Interviewer: The target is antibiotic biosynthesis monooxygenase from Bordetella: MALHVIASFAARPESFKQVRELLISLIEPIRQDPGCIQCDLVTSADRPLELLFVEQWRGAPELERHLADPGIASVVQQAAPMLARPFSLERFTPVG

The starting antibody Fv, numbered sequentially along each chain, is: VH: EVQLQQSGPELVKPGASVKISCKASGYSLKDAYINWMKQSPEKSLEWIGEIDTGDDKVTDNQKFKAKATLTVDKSSSTAYMQLKSLTSEDSAVYYCARDLYAYWGQGTSVTVSS VL: DIVLTQSPASLAVSLGQRATISCRASESIALYAVFFLQWYQQKPGQPPKVLIYAANILASGVPARFSGSGSGTDFSLNIHPVEEDDIAMYFCQQGFKTPWTFGGGTKLEIK

A model of the two together, with the target as the first chain:
Amino acid sequence: MALHVIASFAARPESFKQVRELLISLIEPIRQDPGCIQCDLVTSADRPLELLFVEQWRGAPELERHLADPGIASVVQQAAPMLARPFSLERFTPVG
Amino acid sequence: EVQLQQSGPELVKPGASVKISCKASGYSLKDAYINWMKQSPEKSLEWIGEIDTGDDKVTDNQKFKAKATLTVDKSSSTAYMQLKSLTSEDSAVYYCARDLYAYWGQGTSVTVSS
Amino acid sequence: DIVLTQSPASLAVSLGQRATISCRASESIALYAVFFLQWYQQKPGQPPKVLIYAANILASGVPARFSGSGSGTDFSLNIHPVEEDDIAMYFCQQGFKTPWTFGGGTKLEIK
Repeated sequence: MALHVIASFAARPESFKQVRELLISLIEPIRQDPGCIQCDLVTSADRPLELLFVEQWRGAPELERHLADPGIASVVQQAAPMLARPFSLERFTPVG
Repeated sequence: EVQLQQSGPELVKPGASVKISCKASGYSLKDAYINWMKQSPEKSLEWIGEIDTGDDKVTDNQKFKAKATLTVDKSSSTAYMQLKSLTSEDSAVYYCARDLYAYWGQGTSVTVSS
Repeated sequence: DIVLTQSPASLAVSLGQRATISCRASESIALYAVFFLQWYQQKPGQPPKVLIYAANILASGVPARFSGSGSGTDFSLNIHPVEEDDIAMYFCQQGFKTPWTFGGGTKLEIK
């Protein structure tokens, strides 16, 4: 069963461009993962410093492997000091 | 340069309320997260809560939900924390910070004595 | 709540030697193999100052003699060589799950 994921990165104003570039660098590696159905990086229209990954994964095992990827972890670690709060990830199951 | 300037020391009686201010300079408080911490001599730092200045949403530490009210005035770039029904256990230094990683105010001492 | 247990509560170290401060989390504080553990220094009369982000990333302007390590639930702050300027309280802090919590602190002194 496919899993929907929203990962949220709220940047500090002075670091927004740097955070955006770091997160953009993850898009293609994530999309190339065979478990990834969808990966888009979007900004919030109402909260312009918030960057969200909107993802779909084929299943829980595929998502778990993605979450453990050291290349992904390295980029997220570089972003961590530039965030206004700790980043988050929420899992969703579709209802419609 | 980012600075958070807090209001001065408070000496108050039990049962009173105080309102601590935290004024940002060098940048706007638009789309920021302001955190509040308590530090007493006998205890480590405690997180009170966070206010999202974009939508005024507050995330509370349940321990402080009845004690502290967090607000923000975007026009003056000032965040506030009101502490109510004060007791001697509330005597501490209170800090505001823009996220826990970056910038802290200088602290506001609150002393509750009869 | 995630409890952070620091040890020791107080540490006296000779100038030039190594100081090691330990922080243990009551549960894992990782996401994407990133550890949500910060270290702060607090000198008397001052607010805390961040030294380390994400367990091992040195904050800007912090001397390289500070370093962080650890994974899972066990983390360390190392200071080598210890200098007089390092006399302070040190706190660990987790940003993984609210309420965000701090360790009890470690007072570093020079003997």

Designer: Every structure and outcome here is a computational prediction, not a measurement.

Interviewer: The first trial is VL Y32→I. The tyrosine rests against the target's H66, L67, I72, F87 and L89. What happens?

Designer: The calculation sees little difference, so the starting design remains the template, our running best. Isoleucine loses H66 but keeps the other contacts, suggesting that nonpolar bulk does most of the work.

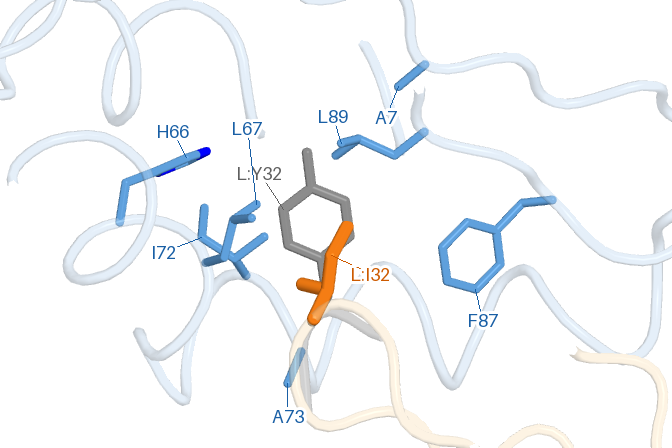
VL Y32→I near target L67, I72, F87 and L89, with the old side chain gray, the new one orange and target residues blue. Dashes in these pictures mark polar contacts in a single prediction; a bond that most other predictions lack is treated as absent in the text.

Interviewer: What about VH D31→S with VL W100→Y? The old residues touch target L49 and P86, respectively.

Designer: That is a predicted tie, and neither is kept. Serine still reaches L49, while tyrosine only grazes P86. The aspartate's charge appears dispensable.

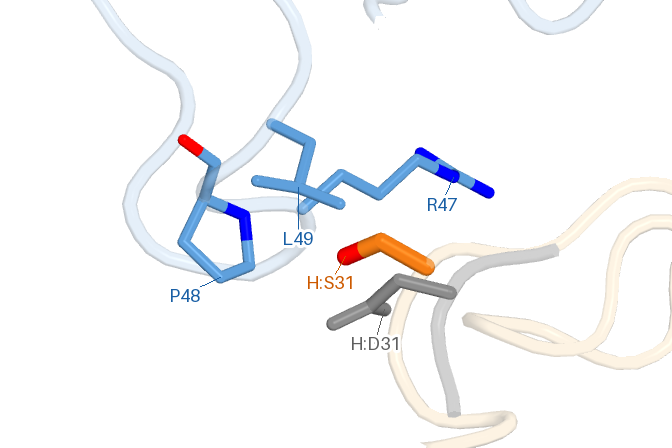
VH D31→S beside target R47, P48 and L49.

Interviewer: Now VH D31→Y, D99→N and Y101→S, with VL G95→E. VH D31 meets target L49 and VH D99 meets A84. VH Y101 brushes A80, L83 and P86, and VL G95 brushes P86.

Designer: Again the prediction is about level, and the template stays. VH Y31 adds target P48, VH N99 hydrogen-bonds to the L83 backbone, and VL E95 lies against P86. But VH S101 makes no lasting contact, and VH Y33 loses its hydrogen bond to target R47, so the effects may cancel.

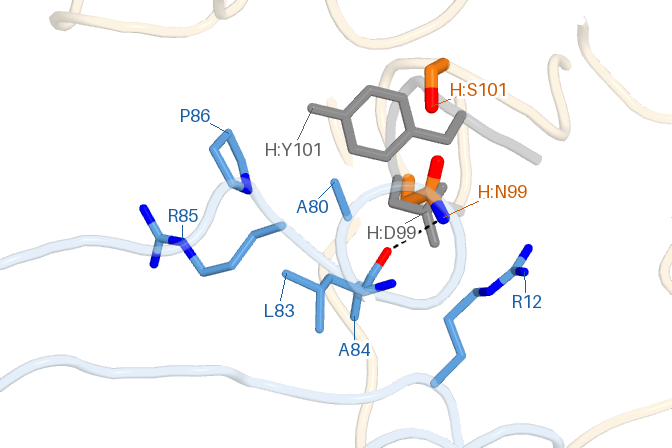
VH D99→N and Y101→S near target R12, L83, A84 and P86.

Interviewer: VH E50 forms a salt bridge with target R85, and VL I57 leans on Q77. How do VH E50→D and VL I57→H fare?

Designer: They bring a large predicted loss, with no reliable binding arrangement. The shorter aspartate may fall short of R85, or histidine may fit poorly by Q77. The trial cannot separate them.

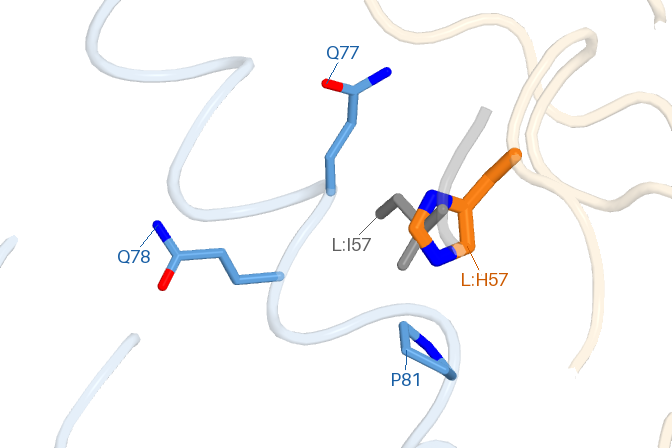
VL I57→H near target Q77, Q78 and P81.

Interviewer: And VH D99→W alone, where aspartate touches target A84?

Designer: It is strongly disfavored by the calculation. The complex becomes too uncertain to read contacts from, but tryptophan may be too bulky for this spot in CDR-H3.

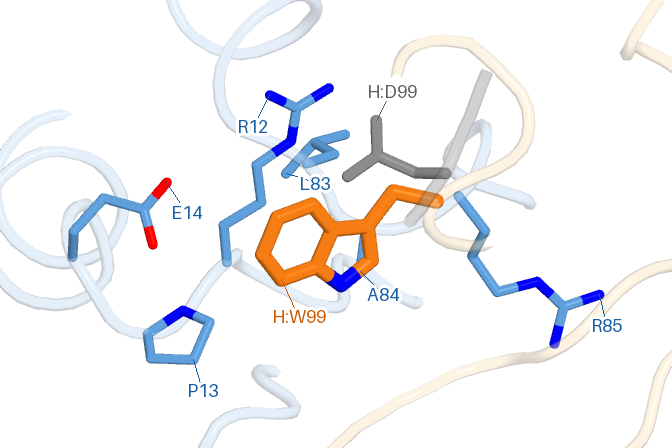
VH D99→W among target R12, E14, L83 and A84.

Interviewer: Take VL L31→I with VL Y53→R. The leucine lies along target F87, S88 and L89, and the framework tyrosine against P81.

Designer: The predicted loss is large, and the antibody has no dependable placement. Branching nearer the backbone could spoil the leucine's fit, and arginine gives up a ring suited to proline. Either could be responsible.

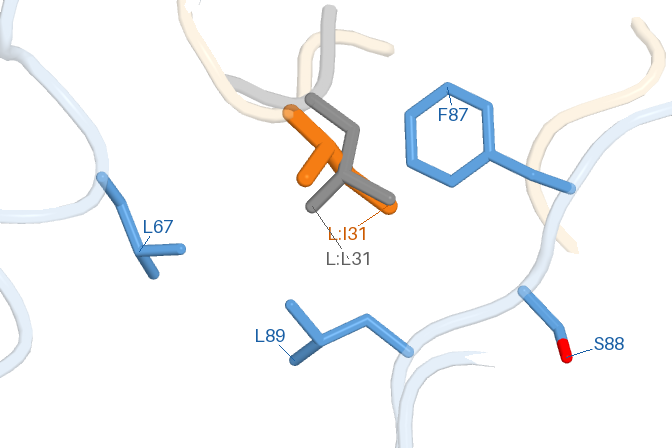
VL L31→I beside target L67, F87, S88 and L89.

Interviewer: What does VL Y32→E do, replacing the ring among target H66, L67, I72, F87 and L89?

Designer: The calculation strongly disfavors it and settles on no clear complex. Since isoleucine is tolerated, the likely problem is burying a charge in a greasy patch.

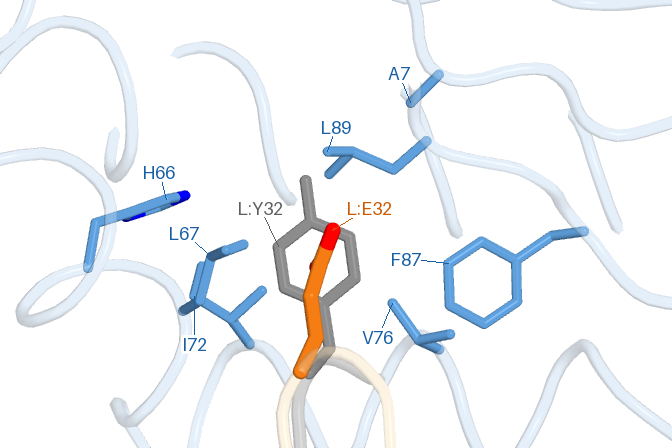
VL Y32→E near target H66, L67, I72, F87 and L89.

Interviewer: Consider VH D55→N and D99→P with VL Y32→H and G95→E. VH D55 pairs with target R47, VH D99 touches A84, VL Y32 fills that patch, and VL G95 skims P86.

Designer: Together they give a large predicted loss and no trustworthy structure. Removing a salt bridge, constraining a loop with proline and making the patch contact more polar are all plausible causes.

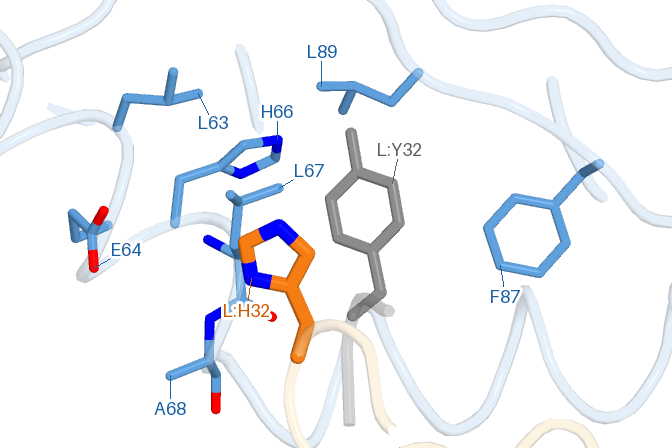
VL Y32→H, laid onto the earlier design's pose, near target H66, L67, F87 and L89.

Interviewer: How about VH Y33→W and D99→W with VL L31→W and V34→M? VH Y33 touches target A10, A84 and R85 and hydrogen-bonds to R47, while VH D99 meets A84. VL L31 covers F87 through L89, and VL V34 meets A73, V76, Q77 and F87.

Designer: This set is heavily disfavored by the calculation, with no convincing docking. Crowding is plausible, but VH D99→W alone does similar damage, so we learn little about the others.

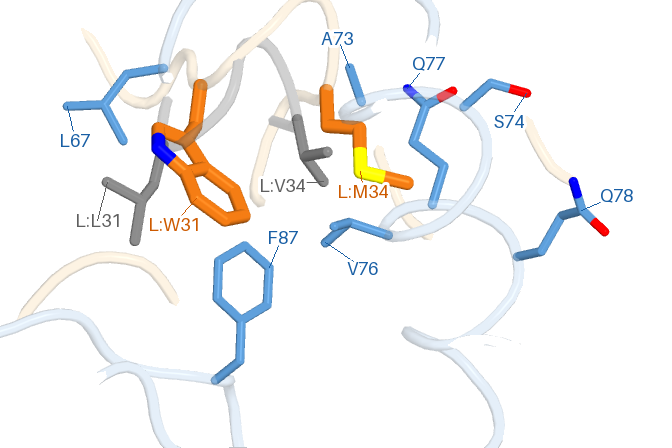
VL L31→W and V34→M, laid onto the earlier design's pose, near target L67, V76, Q77 and F87.

Interviewer: Then VH D99→S, a smaller residue against target A84?

Designer: Another large predicted loss, with the binding mode unresolved. Bulk alone therefore cannot explain this position. Aspartate's shape and polar end may support the loop, a role asparagine could share.

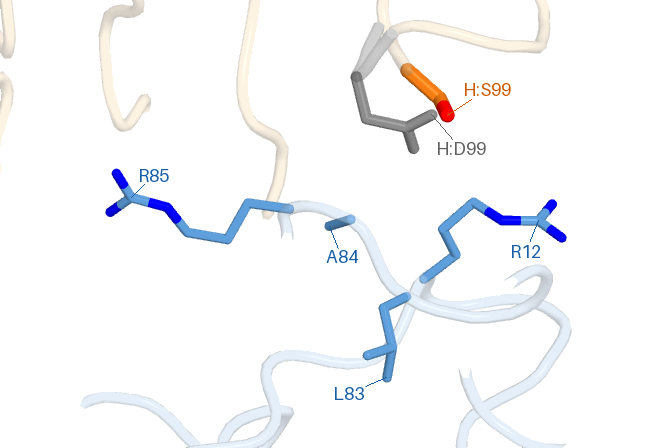
VH D99→S, laid onto the earlier design's pose, near target R12, L83, A84 and R85.

Interviewer: Next come VL A33→L and G95→T. The alanine hardly reaches target L67, A73 and Q77, and the glycine hardly reaches P86.

Designer: A large predicted gain makes this pair the new template. VL L33 sits against target A73 and hydrogen-bonds through its backbone to Q77, while VL T95 presses on P86. VL L31 also gains L67, though VH R98 loses its salt bridge to E14. Filling loose spaces probably helps, but neither change can take the credit alone.

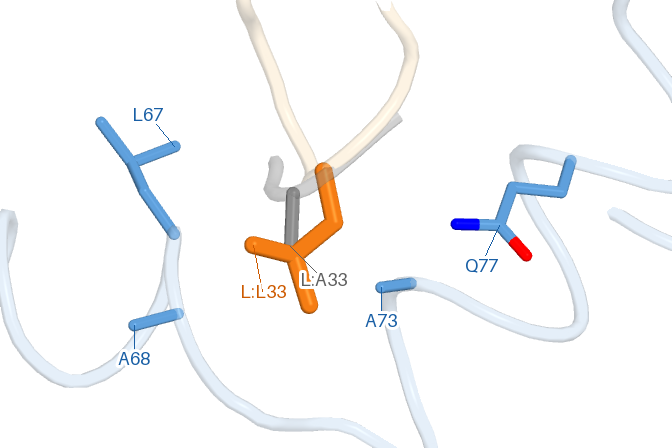
VL A33→L near target L67, A68, A73 and Q77.

Interviewer: On that template, what about VL W100→Y alone, where tryptophan contacts target P86?

Designer: It is favored by the calculation and carried forward. Tyrosine has only a glancing contact with P86, but VH L100 gains target P81, so the smaller ring may let the neighboring loop settle. The earlier tie involved another template and an accompanying change, either of which could explain the difference.

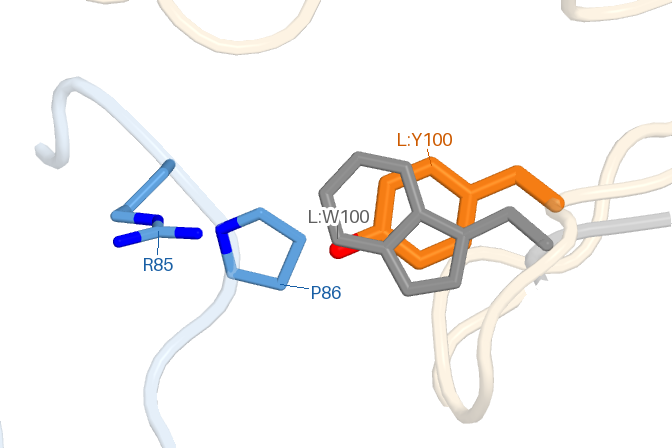
VL W100→Y beside target R85 and P86.

Interviewer: And VH D99→E? The aspartate now rests on target R12, with a backbone hydrogen bond to it, and lies near the like-charged E14.

Designer: That is a predicted loss, so aspartate stays. Glutamate still touches R12, but the hydrogen bond goes, and VH L100 loses target P81 and L83. The extra length probably displaces the loop, even with the charge preserved.

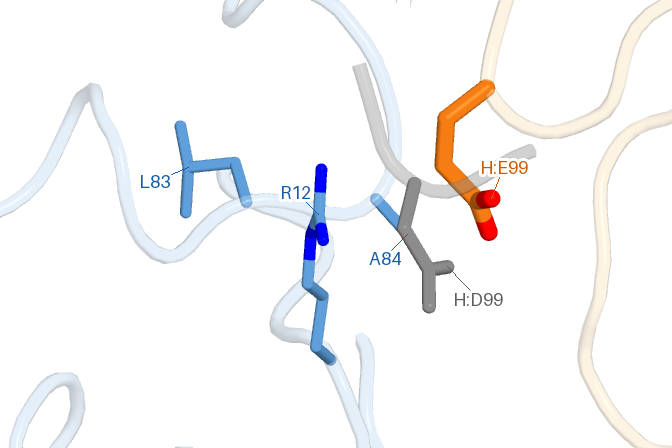
VH D99→E near target R12, L83 and A84.

Interviewer: VL F96 has no lasting target contact. What does VL F96→Y do?

Designer: The prediction is essentially unchanged, and so is the template. Tyrosine makes no lasting contact either, so its hydroxyl presumably adds nothing at the interface.

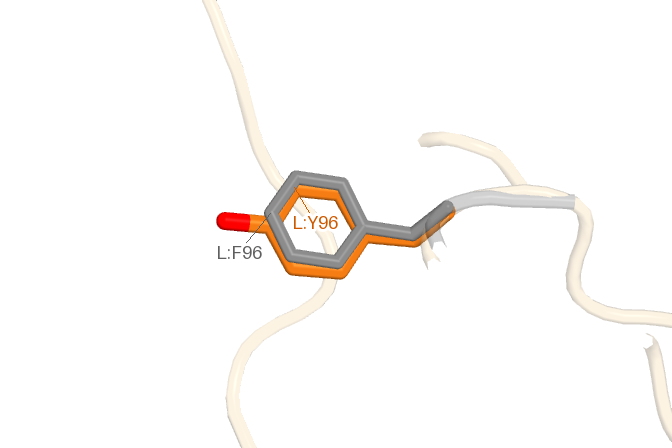
VL F96→Y, with no target residue close enough to draw.

Interviewer: What of VH S28→G and T53→A with VL F36→L and T95→L? Neither VH residue steadily touches the target. VL F36 meets P86 and F87, and VL T95 meets P86.

Designer: The combination is a predicted gain and becomes the template. VL L36 keeps only target F87, while VL L95 and Y100 rest on P86. VL Y32 gains F87 but loses a hydrogen bond to H66, and the VL A54 backbone bonds to Q77. The VH positions still make no steady contact. Repacking around P86 and F87 may explain the gain, though no change is isolated.

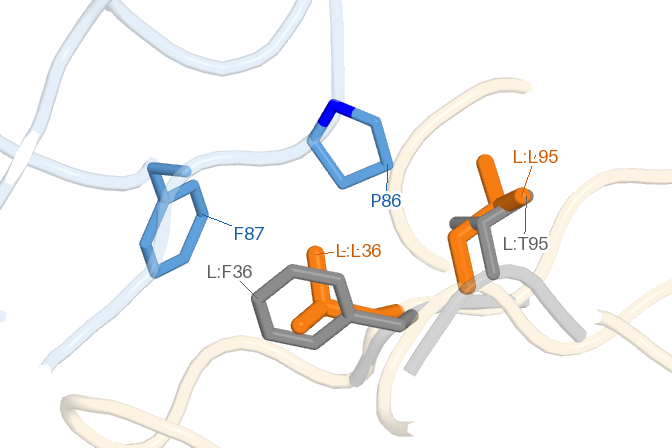
VL F36→L and T95→L beside target P86 and F87.

Interviewer: Which design is best overall?

Designer: That one, with a large predicted gain over the start. It carries VH S28→G and T53→A, plus VL A33→L, F36→L, G95→L and W100→Y: VH: EVQLQQSGPELVKPGASVKISCKASGYGLKDAYINWMKQSPEKSLEWIGEIDAGDDKVTDNQKFKAKATLTVDKSSSTAYMQLKSLTSEDSAVYYCARDLYAYWGQGTSVTVSS VL: DIVLTQSPASLAVSLGQRATISCRASESIALYLVFLLQWYQQKPGQPPKVLIYAANILASGVPARFSGSGSGTDFSLNIHPVEEDDIAMYFCQQLFKTPYTFGGGTKLEIK

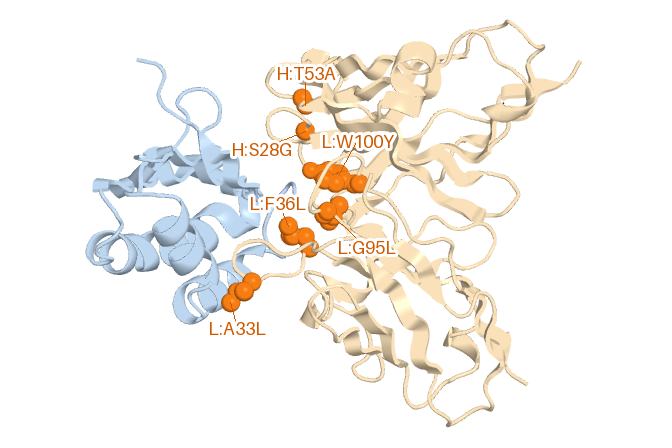
The final complex, with the target pale blue, the binder pale orange and side chains that differ from the start as orange spheres.

Interviewer: So what does this target want from a binder?

Designer: The predictions favor nonpolar coverage of the target's L67, I72, A73, V76, F87 and L89, supplied by VL L31, Y32, L33, V34 and L36. Target P86 suits VL L95 and Y100. VH L100 covers P81, L83 and P86 and makes a backbone hydrogen bond with A84, while VH Y33 lies against A10, A84 and R85.

The favored design also answers the target's arginines with acids, VH E50 for R85 and VH D52 and D55 for R47, and offers Q77 hydrogen bonds from VL A54 and N56. None of these is tested alone.

The calculation argues against glutamate at VL 32 and against tryptophan, serine or glutamate at VH 99, where aspartate is the best-supported choice. It favors snug, moderately sized hydrophobic side chains in the loose spaces, with the charged pairs left in place.